Minibinder variants against alpha-amylase

The target is alpha-amylase from Bilateria, possibly a single domain of it.

Target sequence: MVESLSSPSVRNGTDMNDWWDNGNNQIAFCRGDRGFITINNDGYDLKETLQTCLSAGTYCDVISGSKEGGSCTGKTVTVNGDGTAYIEITTMEEDGVLAIHAKVRIMA

Starting binder: MKLILTIRRGNIEVTTTIRSKDKEKLLEFIAIALGKDEVEEVKELLKQGDPNGMIPSEIDSDGEEVIYTIKLYN

The two are predicted to dock like this:
């Protein structure tokens, strides 16, 4: 139901789903079934099993590296059959962000 | 190049900074964080040299409004 929104700056048909937060400054969400992002803005590590909404497989984090030649140069995320994955973003990492999407899936 | 993104939903707010000299990496991140339809808006901000941008808010699957602030620096 989008016709009841009165704000001119609100988008219709957004694909943001499966929002998660820790009640402080760690968040995660999906972009439909094609993308997933996690942000750790707290002063302690993020260590969570989160819904990524992606198909099972191994994905390359595009923040810490890239997909090159069928492998990842940075962090990897292994997505389970139910779409969940263990996500870790430590306070020692330079960027507090992890992001994956369908095109950075590698063949195991 | 530096991108600062703030995401606010209810009483939860995070601000993150991405530094890269690879423009395509920044746009790849934007497609995930803000949605692919917003990539062209960010490309225009980069062309104009304006460090501040307005991104439309959205309603997530739980009915909560999510509000964005983006800043871009060369």

All structures and outcomes here are computed predictions, and none has been tested in the laboratory.

The first variant, Ile12Val + Val39Pro + Ser57Arg, leaves predicted affinity about where it is. On the binder's second strand, the shorter Val12 keeps target Asp21 but no longer reaches Gly23 and Asn24. Arg57, on the third strand, loses the backbone hydrogen bonds to target Ser9 and Arg11, while position 39 has no steady contact either way. The starting design remains the baseline.

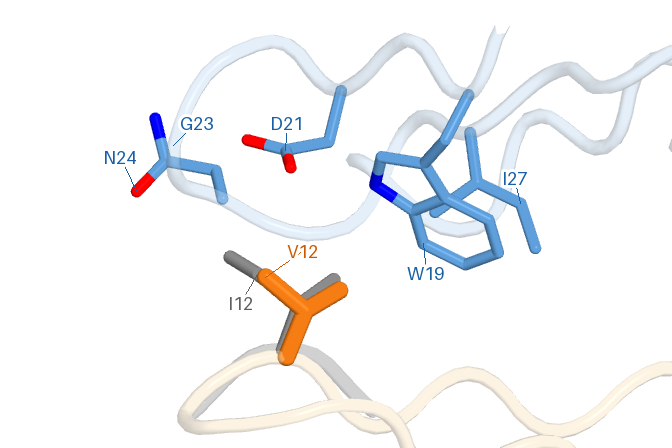
Ile12Val near target Asp21, Gly23 and Asn24, with the old side chain gray, the new one orange and target residues blue. Only one of the repeated predictions is pictured each time, with dashes for its possible hydrogen bonds; the description keeps to bonds found in a majority of the models.

Glu28Tyr + Ala33His, both in the first helix, is expected to be a weaker binder. Tyr28 lies against target His101 and Lys103, giving up the glutamate's hydrogen bond to His101 and its contact with Val62. His33 reaches target Gly35, Phe36, Ile37 and Ala99, but binder Ile32 loses Phe36 and Ile37. The histidine may be displacing a neighbor better suited to that nonpolar patch.

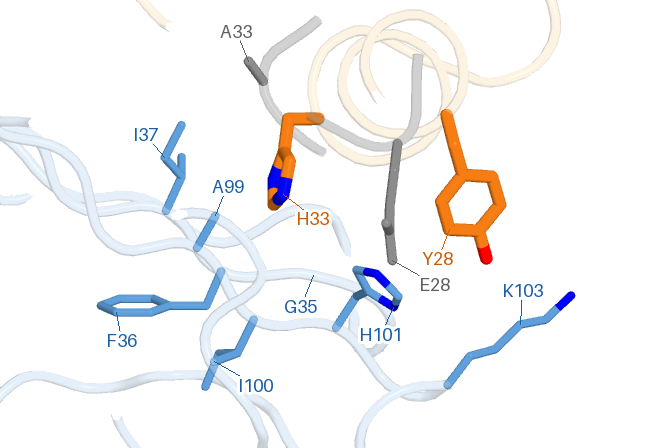
Ala33His and Glu28Tyr with target Phe36, Ile37, His101 and Lys103.

With Glu58Ala + Ile59Asn, predicted affinity falls. Glu58, on the third strand, forms salt bridges with target Arg11 and Arg31 and a hydrogen bond to Thr14; alanine makes only backbone bonds to Ser9 and Arg11. Asn59 trades a nonpolar contact with target Val10 for one with Gly13. Either loss could contribute.

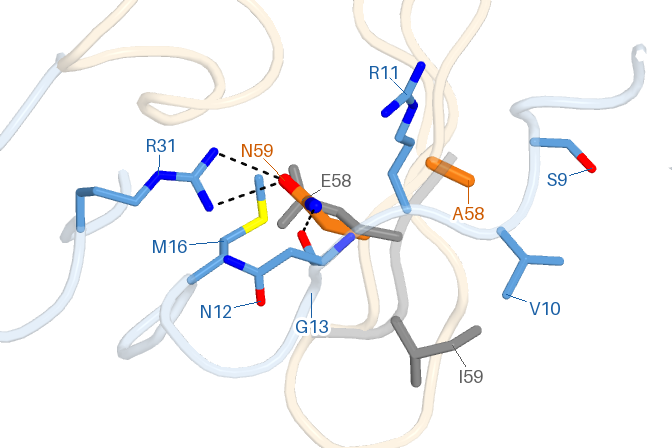
Glu58Ala and Ile59Asn with target Val10, Arg11, Gly13 and Arg31.

The predicted effect of Phe29Met + Glu58Leu + Val66Ala is negative. In the first helix, Met29 retains target Ile37 and Ile63 but misses Val97, which the ring covers. Leu58 cannot pair with the arginines and only grazes target Met16 and Arg31. Ala66, on the fourth strand, still meets Met16. Packing and charge pairing shrink together, so their effects cannot be separated.

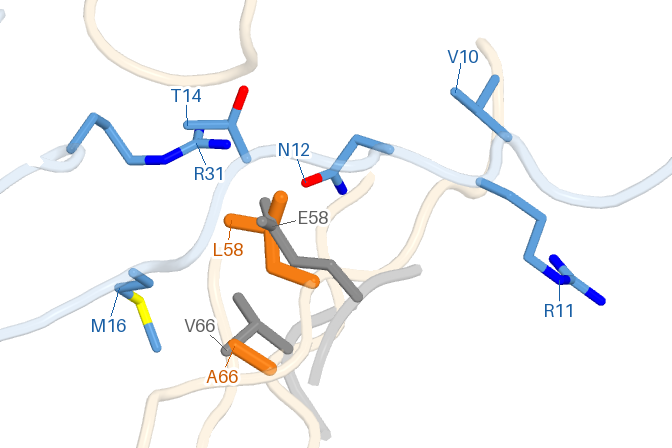
Glu58Leu and Val66Ala with target Arg11, Met16 and Arg31.

Val14Phe + Phe29Ile + Val66Asn also lowers predicted affinity. Phe14, on the second strand, touches the same target residues as valine: Asn25, Ile27, Ile39 and Asn41. Ile29 keeps only target Ile63, and Asn66 puts a polar amide against Met16. The binder shifts and its Ile7 loses target Ile27, perhaps because the ring at 14 needs extra room.

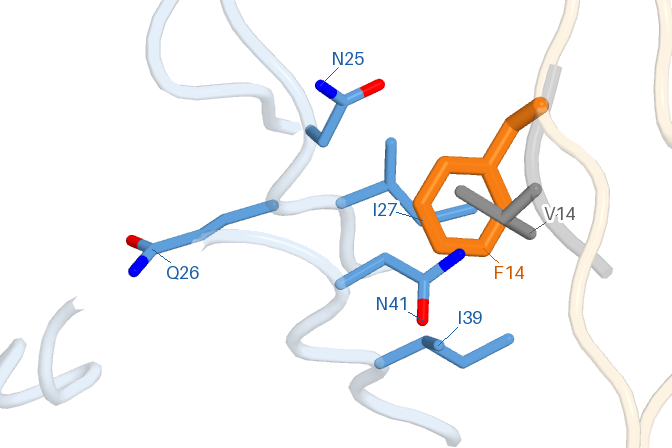
Val14Phe with target Asn25, Ile27, Ile39 and Asn41.

Ile12Val + Gly53Ser + Ser57Thr is expected to bind about as well as the baseline. Val12 again keeps only target Asp21, and position 53 stays clear of the interface. Thr57 merely brushes target Leu5, without serine's backbone bonds to Ser9 and Arg11. Those bonds and the longer reach of Ile12 both look dispensable.

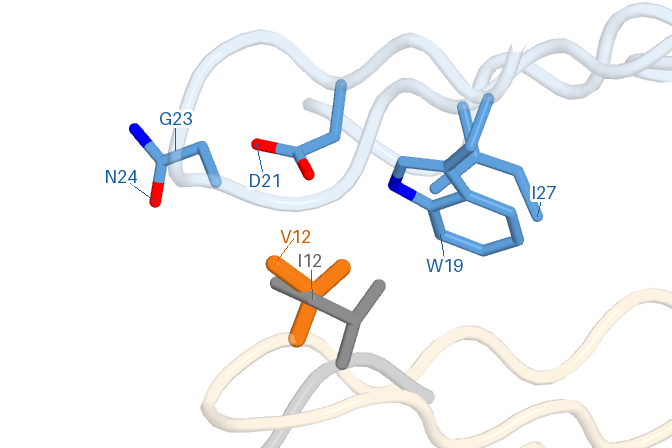
Ile12Val with target Asp21, Gly23 and Asn24.

For Glu28Arg + Leu34Ala + Glu38Arg, the predicted effect is negative. Arg28 loses the hydrogen bond to target His101 and the contact with Val62. Ala34, at the end of the first helix, no longer makes a backbone bond to target Arg11, and reversing the charge at loop position 38 removes a salt bridge to that same arginine. Added positive charge probably suits this basic surface poorly.

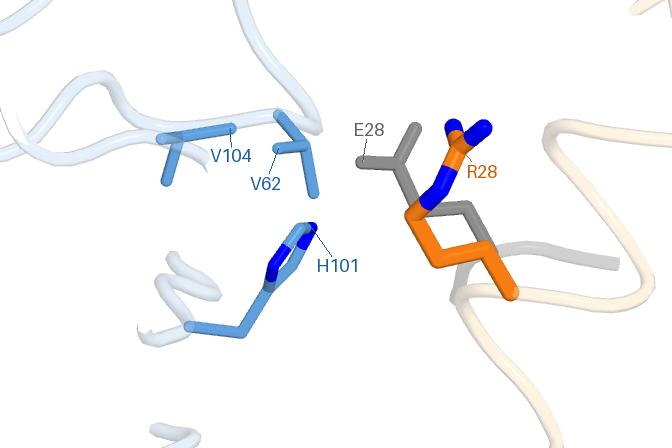
Glu28Arg with target Val62, His101 and Val104.

Predicted affinity holds steady with Gly35Gln + Ser57His. In the loop after the first helix, Gln35 rests against target Thr14 and Arg31, where glycine hardly makes contact. His57 only skims the target around Pro8 and Val10, lacking serine's backbone bonds. The added loop contact brings no net gain, and the baseline stands.

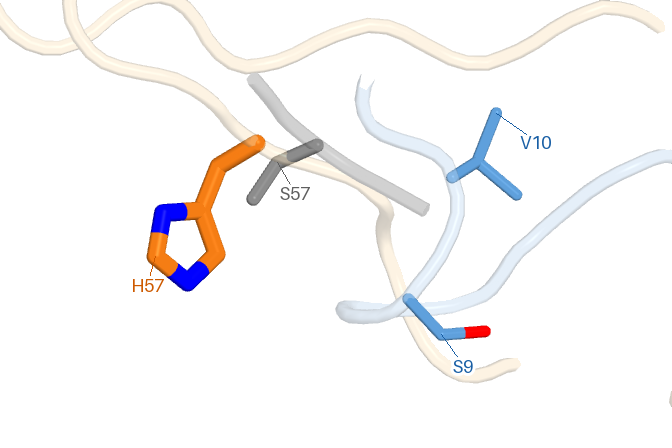
Ser57His with target Ser9 and Val10.

Leu34Phe + Glu58Tyr + Glu65Gln has a neutral predicted effect. Phe34 moves its backbone bonding from target Arg11 to Arg31 and Arg34, and Gln65, on the fourth strand, drops a faint contact with Val10. Tyr58 gives up the salt bridges but still lies against target Arg11 and Met16. That packing, or new target contacts along the first helix, may compensate; an acid at 58 is evidently not essential in every setting.

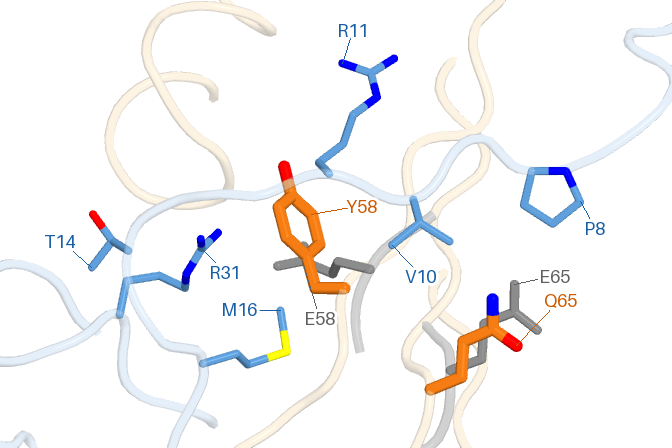
Glu58Tyr and Glu65Gln with target Val10, Arg11, Met16 and Arg31.

A weaker binder is expected from Val14Met + Glu58Phe. Met14 adds target Gln26 to valine's contacts, but its neighbor Glu13 loses a backbone hydrogen bond to target Asn25, which suggests that bulk disturbs the strand. Phe58 makes only slight contact with target Arg31, offering neither glutamate's salt bridges nor tyrosine's packing.

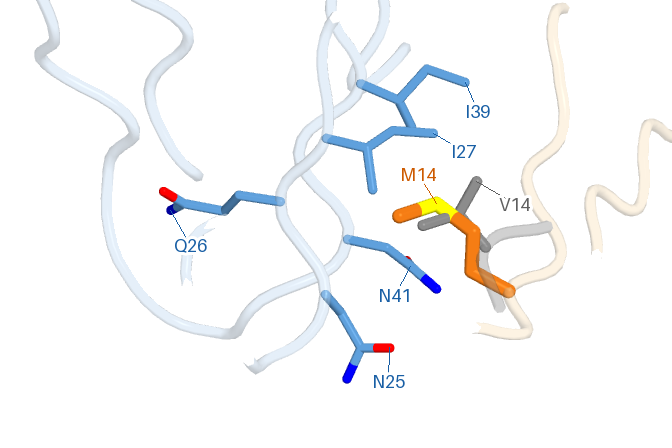
Val14Met with target Asn25, Gln26, Ile27 and Ile39.

Glu13Leu + Ile18Val, both on the second strand, leaves predicted affinity essentially unchanged. Leu13 keeps the hydrogen bond to target Asn25, which uses the binder's backbone and needs no particular side chain. Val18 retains target Ile63 and loses Val97, a trimming that appears tolerable.

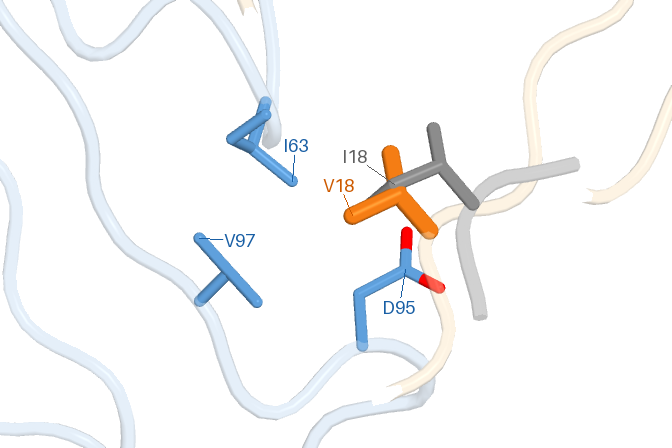
Ile18Val with target Ile63, Asp95 and Val97.

Glu28Gln + Phe29Val + Ser57Asp makes little difference to predicted affinity. Gln28 keeps target Val62 but not His101, Val29 keeps only Ile63, and Asp57 has no steady contact. The binder shifts, with its Gly35 bonding to target Thr14 and its Asp37 pairing with Arg34. These gains may offset the losses, so neither the acid at 28 nor the ring at 29 is strictly required.

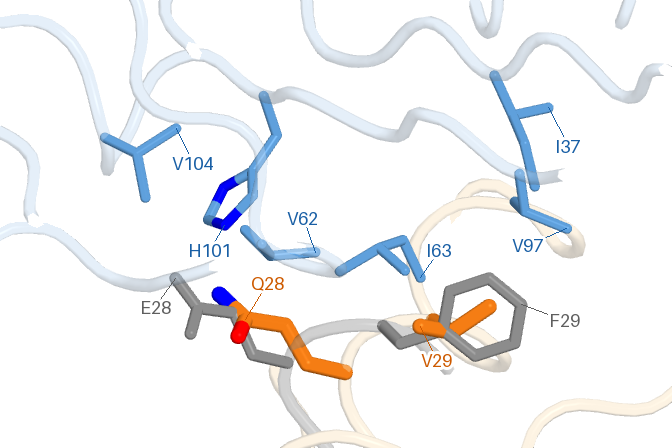
Glu28Gln and Phe29Val with target Ile37, Val62, Ile63, Val97 and His101.

The predicted effect of Ile7Val + Lys25Arg is likewise neutral. On the first strand, Val7 keeps target Ile27 and exchanges Phe29 for Trp19, so it still sits in hydrophobic surroundings. Arg25, in the first helix, is as lightly engaged near target Val62 and Gly65 as the lysine it replaces.

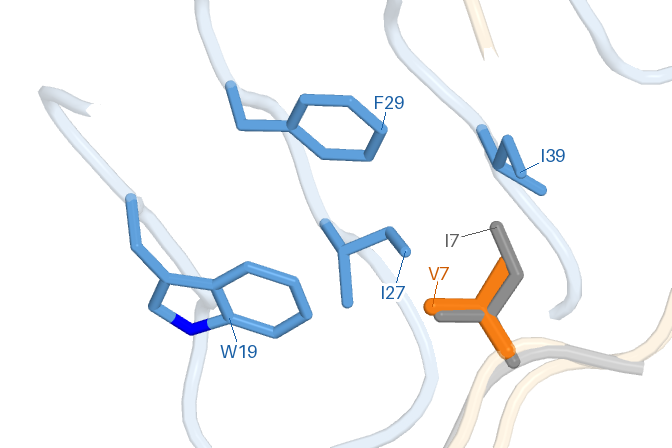
Ile7Val with target Trp19, Ile27 and Phe29.

Predicted affinity falls with Leu34Ala + Glu58Asp. Ala34 again loses the backbone bond to target Arg11. The shorter Asp58 keeps a salt bridge with target Arg31 and bonds to the backbone of Thr14, but lets go of Arg11. Keeping the negative charge is not enough here, although the alanine could be responsible.

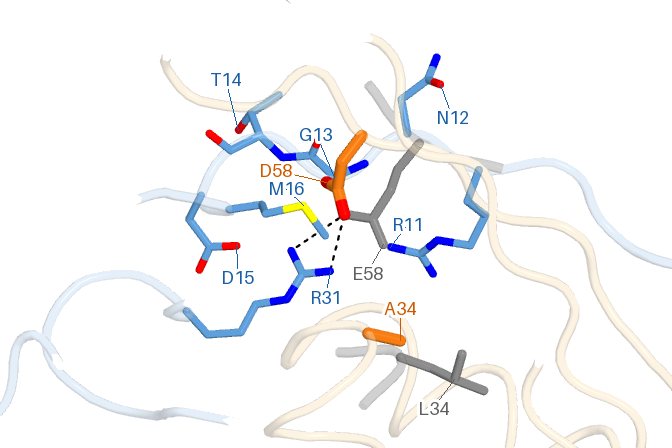
Glu58Asp and Leu34Ala with target Arg11, Thr14, Met16 and Arg31.

Lys25Arg + Leu34Ala + Gly35Asp is expected to be a weaker binder. Arg25 gains a hydrogen bond to the backbone of target Ile63. Asp35 pairs with target Arg34 but also sits near the like charge of Asp15, and Ala34 once more lacks the bond to Arg11. Each variant with Ala34 has lost predicted affinity, which casts suspicion on it without isolating it.

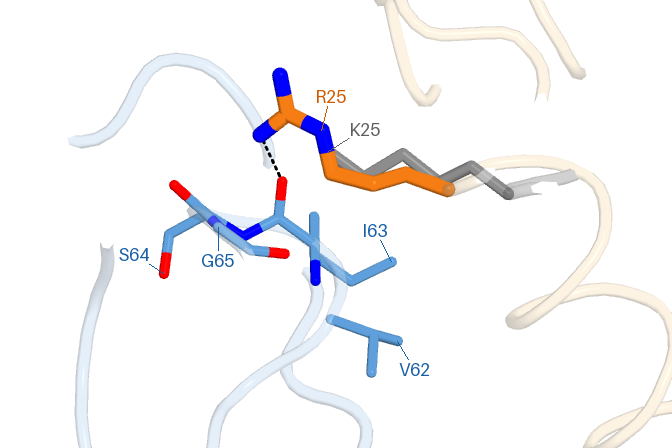
Lys25Arg with target Val62, Ile63 and Gly65.

With Lys36Tyr + Pro56Val, predicted affinity rises. Loop residue Lys36 has no steady contact, whereas the tyrosine ring lies against target Asn12 and Gly13. On the third strand, Val56 abandons proline's contacts with target Ser9 and Arg11 and just brushes Ser4. The binder shifts, bringing its Ile12 onto target Trp19, Phe29 onto Ala99 and Ile32 onto Val62. This nonpolar packing may explain the gain, though neither mutation can be credited alone. The variant becomes the baseline.

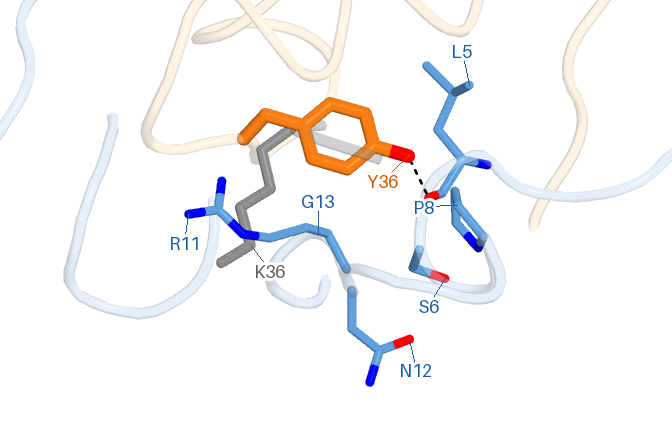
Lys36Tyr with target Asn12 and Gly13.

Against this baseline, Thr16Ile + Ile55Thr has a negative predicted effect. Ile16, on the second strand, meets target Ile39 and Val97 just as threonine does, and position 55 has no steady contact before or after. Binder Tyr36 loses target Asn12, but the contacts offer no clear explanation.

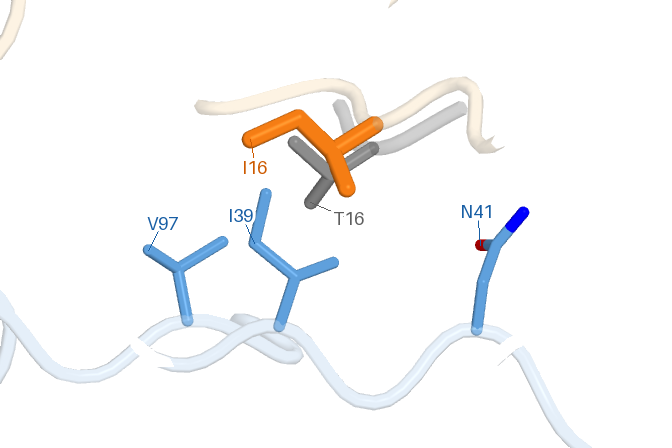
Thr16Ile with target Ile39, Asn41 and Val97.

Ala33Leu + Ser57Thr + Ser61Asp is expected to be a stronger binder. Leu33 keeps the backbone bond to target Arg31 but loses Ile37. Thr57 gives up the hydrogen bond that serine now makes to target Val2 and only grazes Glu3. Loop residue Asp61 stays against target Asn17, loses the backbone bond with Met16 and approaches the like-charged Asp18. These local changes do not explain the gain. It may arise elsewhere, as binder Ile18 regains target Ile63 and Lys25 bonds to the backbone of Val62. All three mutations enter the baseline.

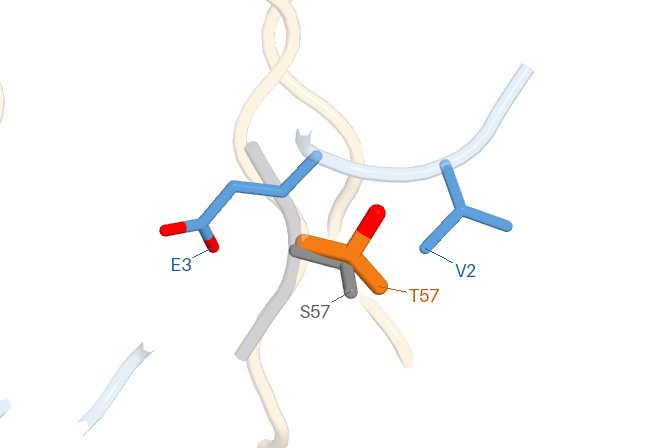
Ser57Thr with target Val2 and Glu3.

Thr57Arg + Tyr73Glu leaves predicted affinity about the same. Arg57 forms a salt bridge with target Glu3, while position 73, on the fourth strand, stays away from the target. A charge pair near the target's chain end is probably too exposed to add much, and the baseline is kept.

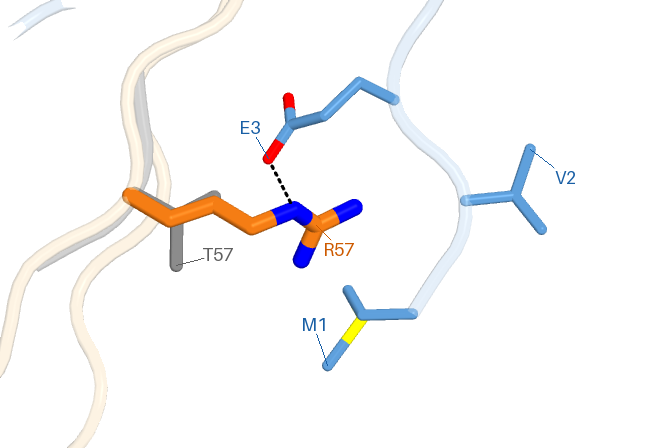
Thr57Arg with target Met1, Val2 and Glu3.

The best design overall carries Ala33Leu + Lys36Tyr + Pro56Val + Ser57Thr + Ser61Asp. It is predicted to be a far stronger binder than the starting design, with a confidently modelled interface.

Final binder: MKLILTIRRGNIEVTTTIRSKDKEKLLEFIAILLGYDEVEEVKELLKQGDPNGMIVTEIDDDGEEVIYTIKLYN

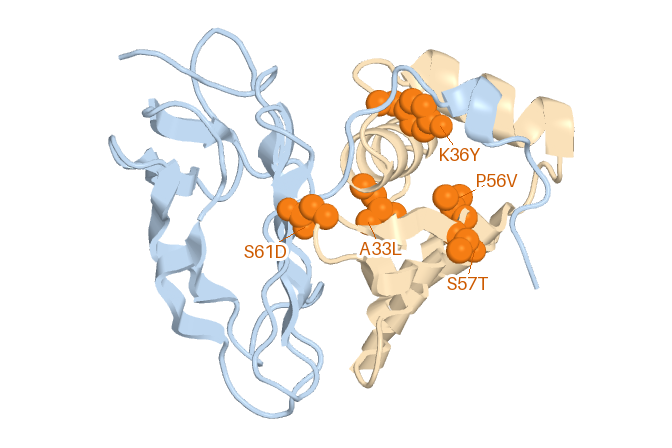
The final complex, with the target pale blue, the binder pale orange and the side chains that differ from the start as orange spheres.

The predictions favor a binder that covers the target's hydrophobic face with well-fitted, mostly nonpolar side chains. Binder Ile7, Ile12 and Val14 cover target Trp19, Ile27, Phe29 and Ile39, while binder Thr16, Ile18, Phe29 and Ile32 cover Ile37, Val62, Ile63, Val97 and Ala99. Valine is tolerated at binder positions 7, 12 and 18, and at 29 in one combination. Positions 14 and 16 fare best with their small, branched residues.

Around that core, the predictions favor binder Glu58 and Tyr68 bonding to target Arg31, Asp37 pairing with target Arg34, and Val66 against target Met16. They also favor Tyr36 with Val56, and Leu33 with Thr57 and Asp61, each as a set, though position 57 accepts many side chains. Changes to avoid, all seen only in combinations, include bulk at binder position 14, tyrosine or arginine at 28, alanine at 34, and replacements at 58 that lose hold of target Arg11 through the side chain while the binder still leans on that arginine.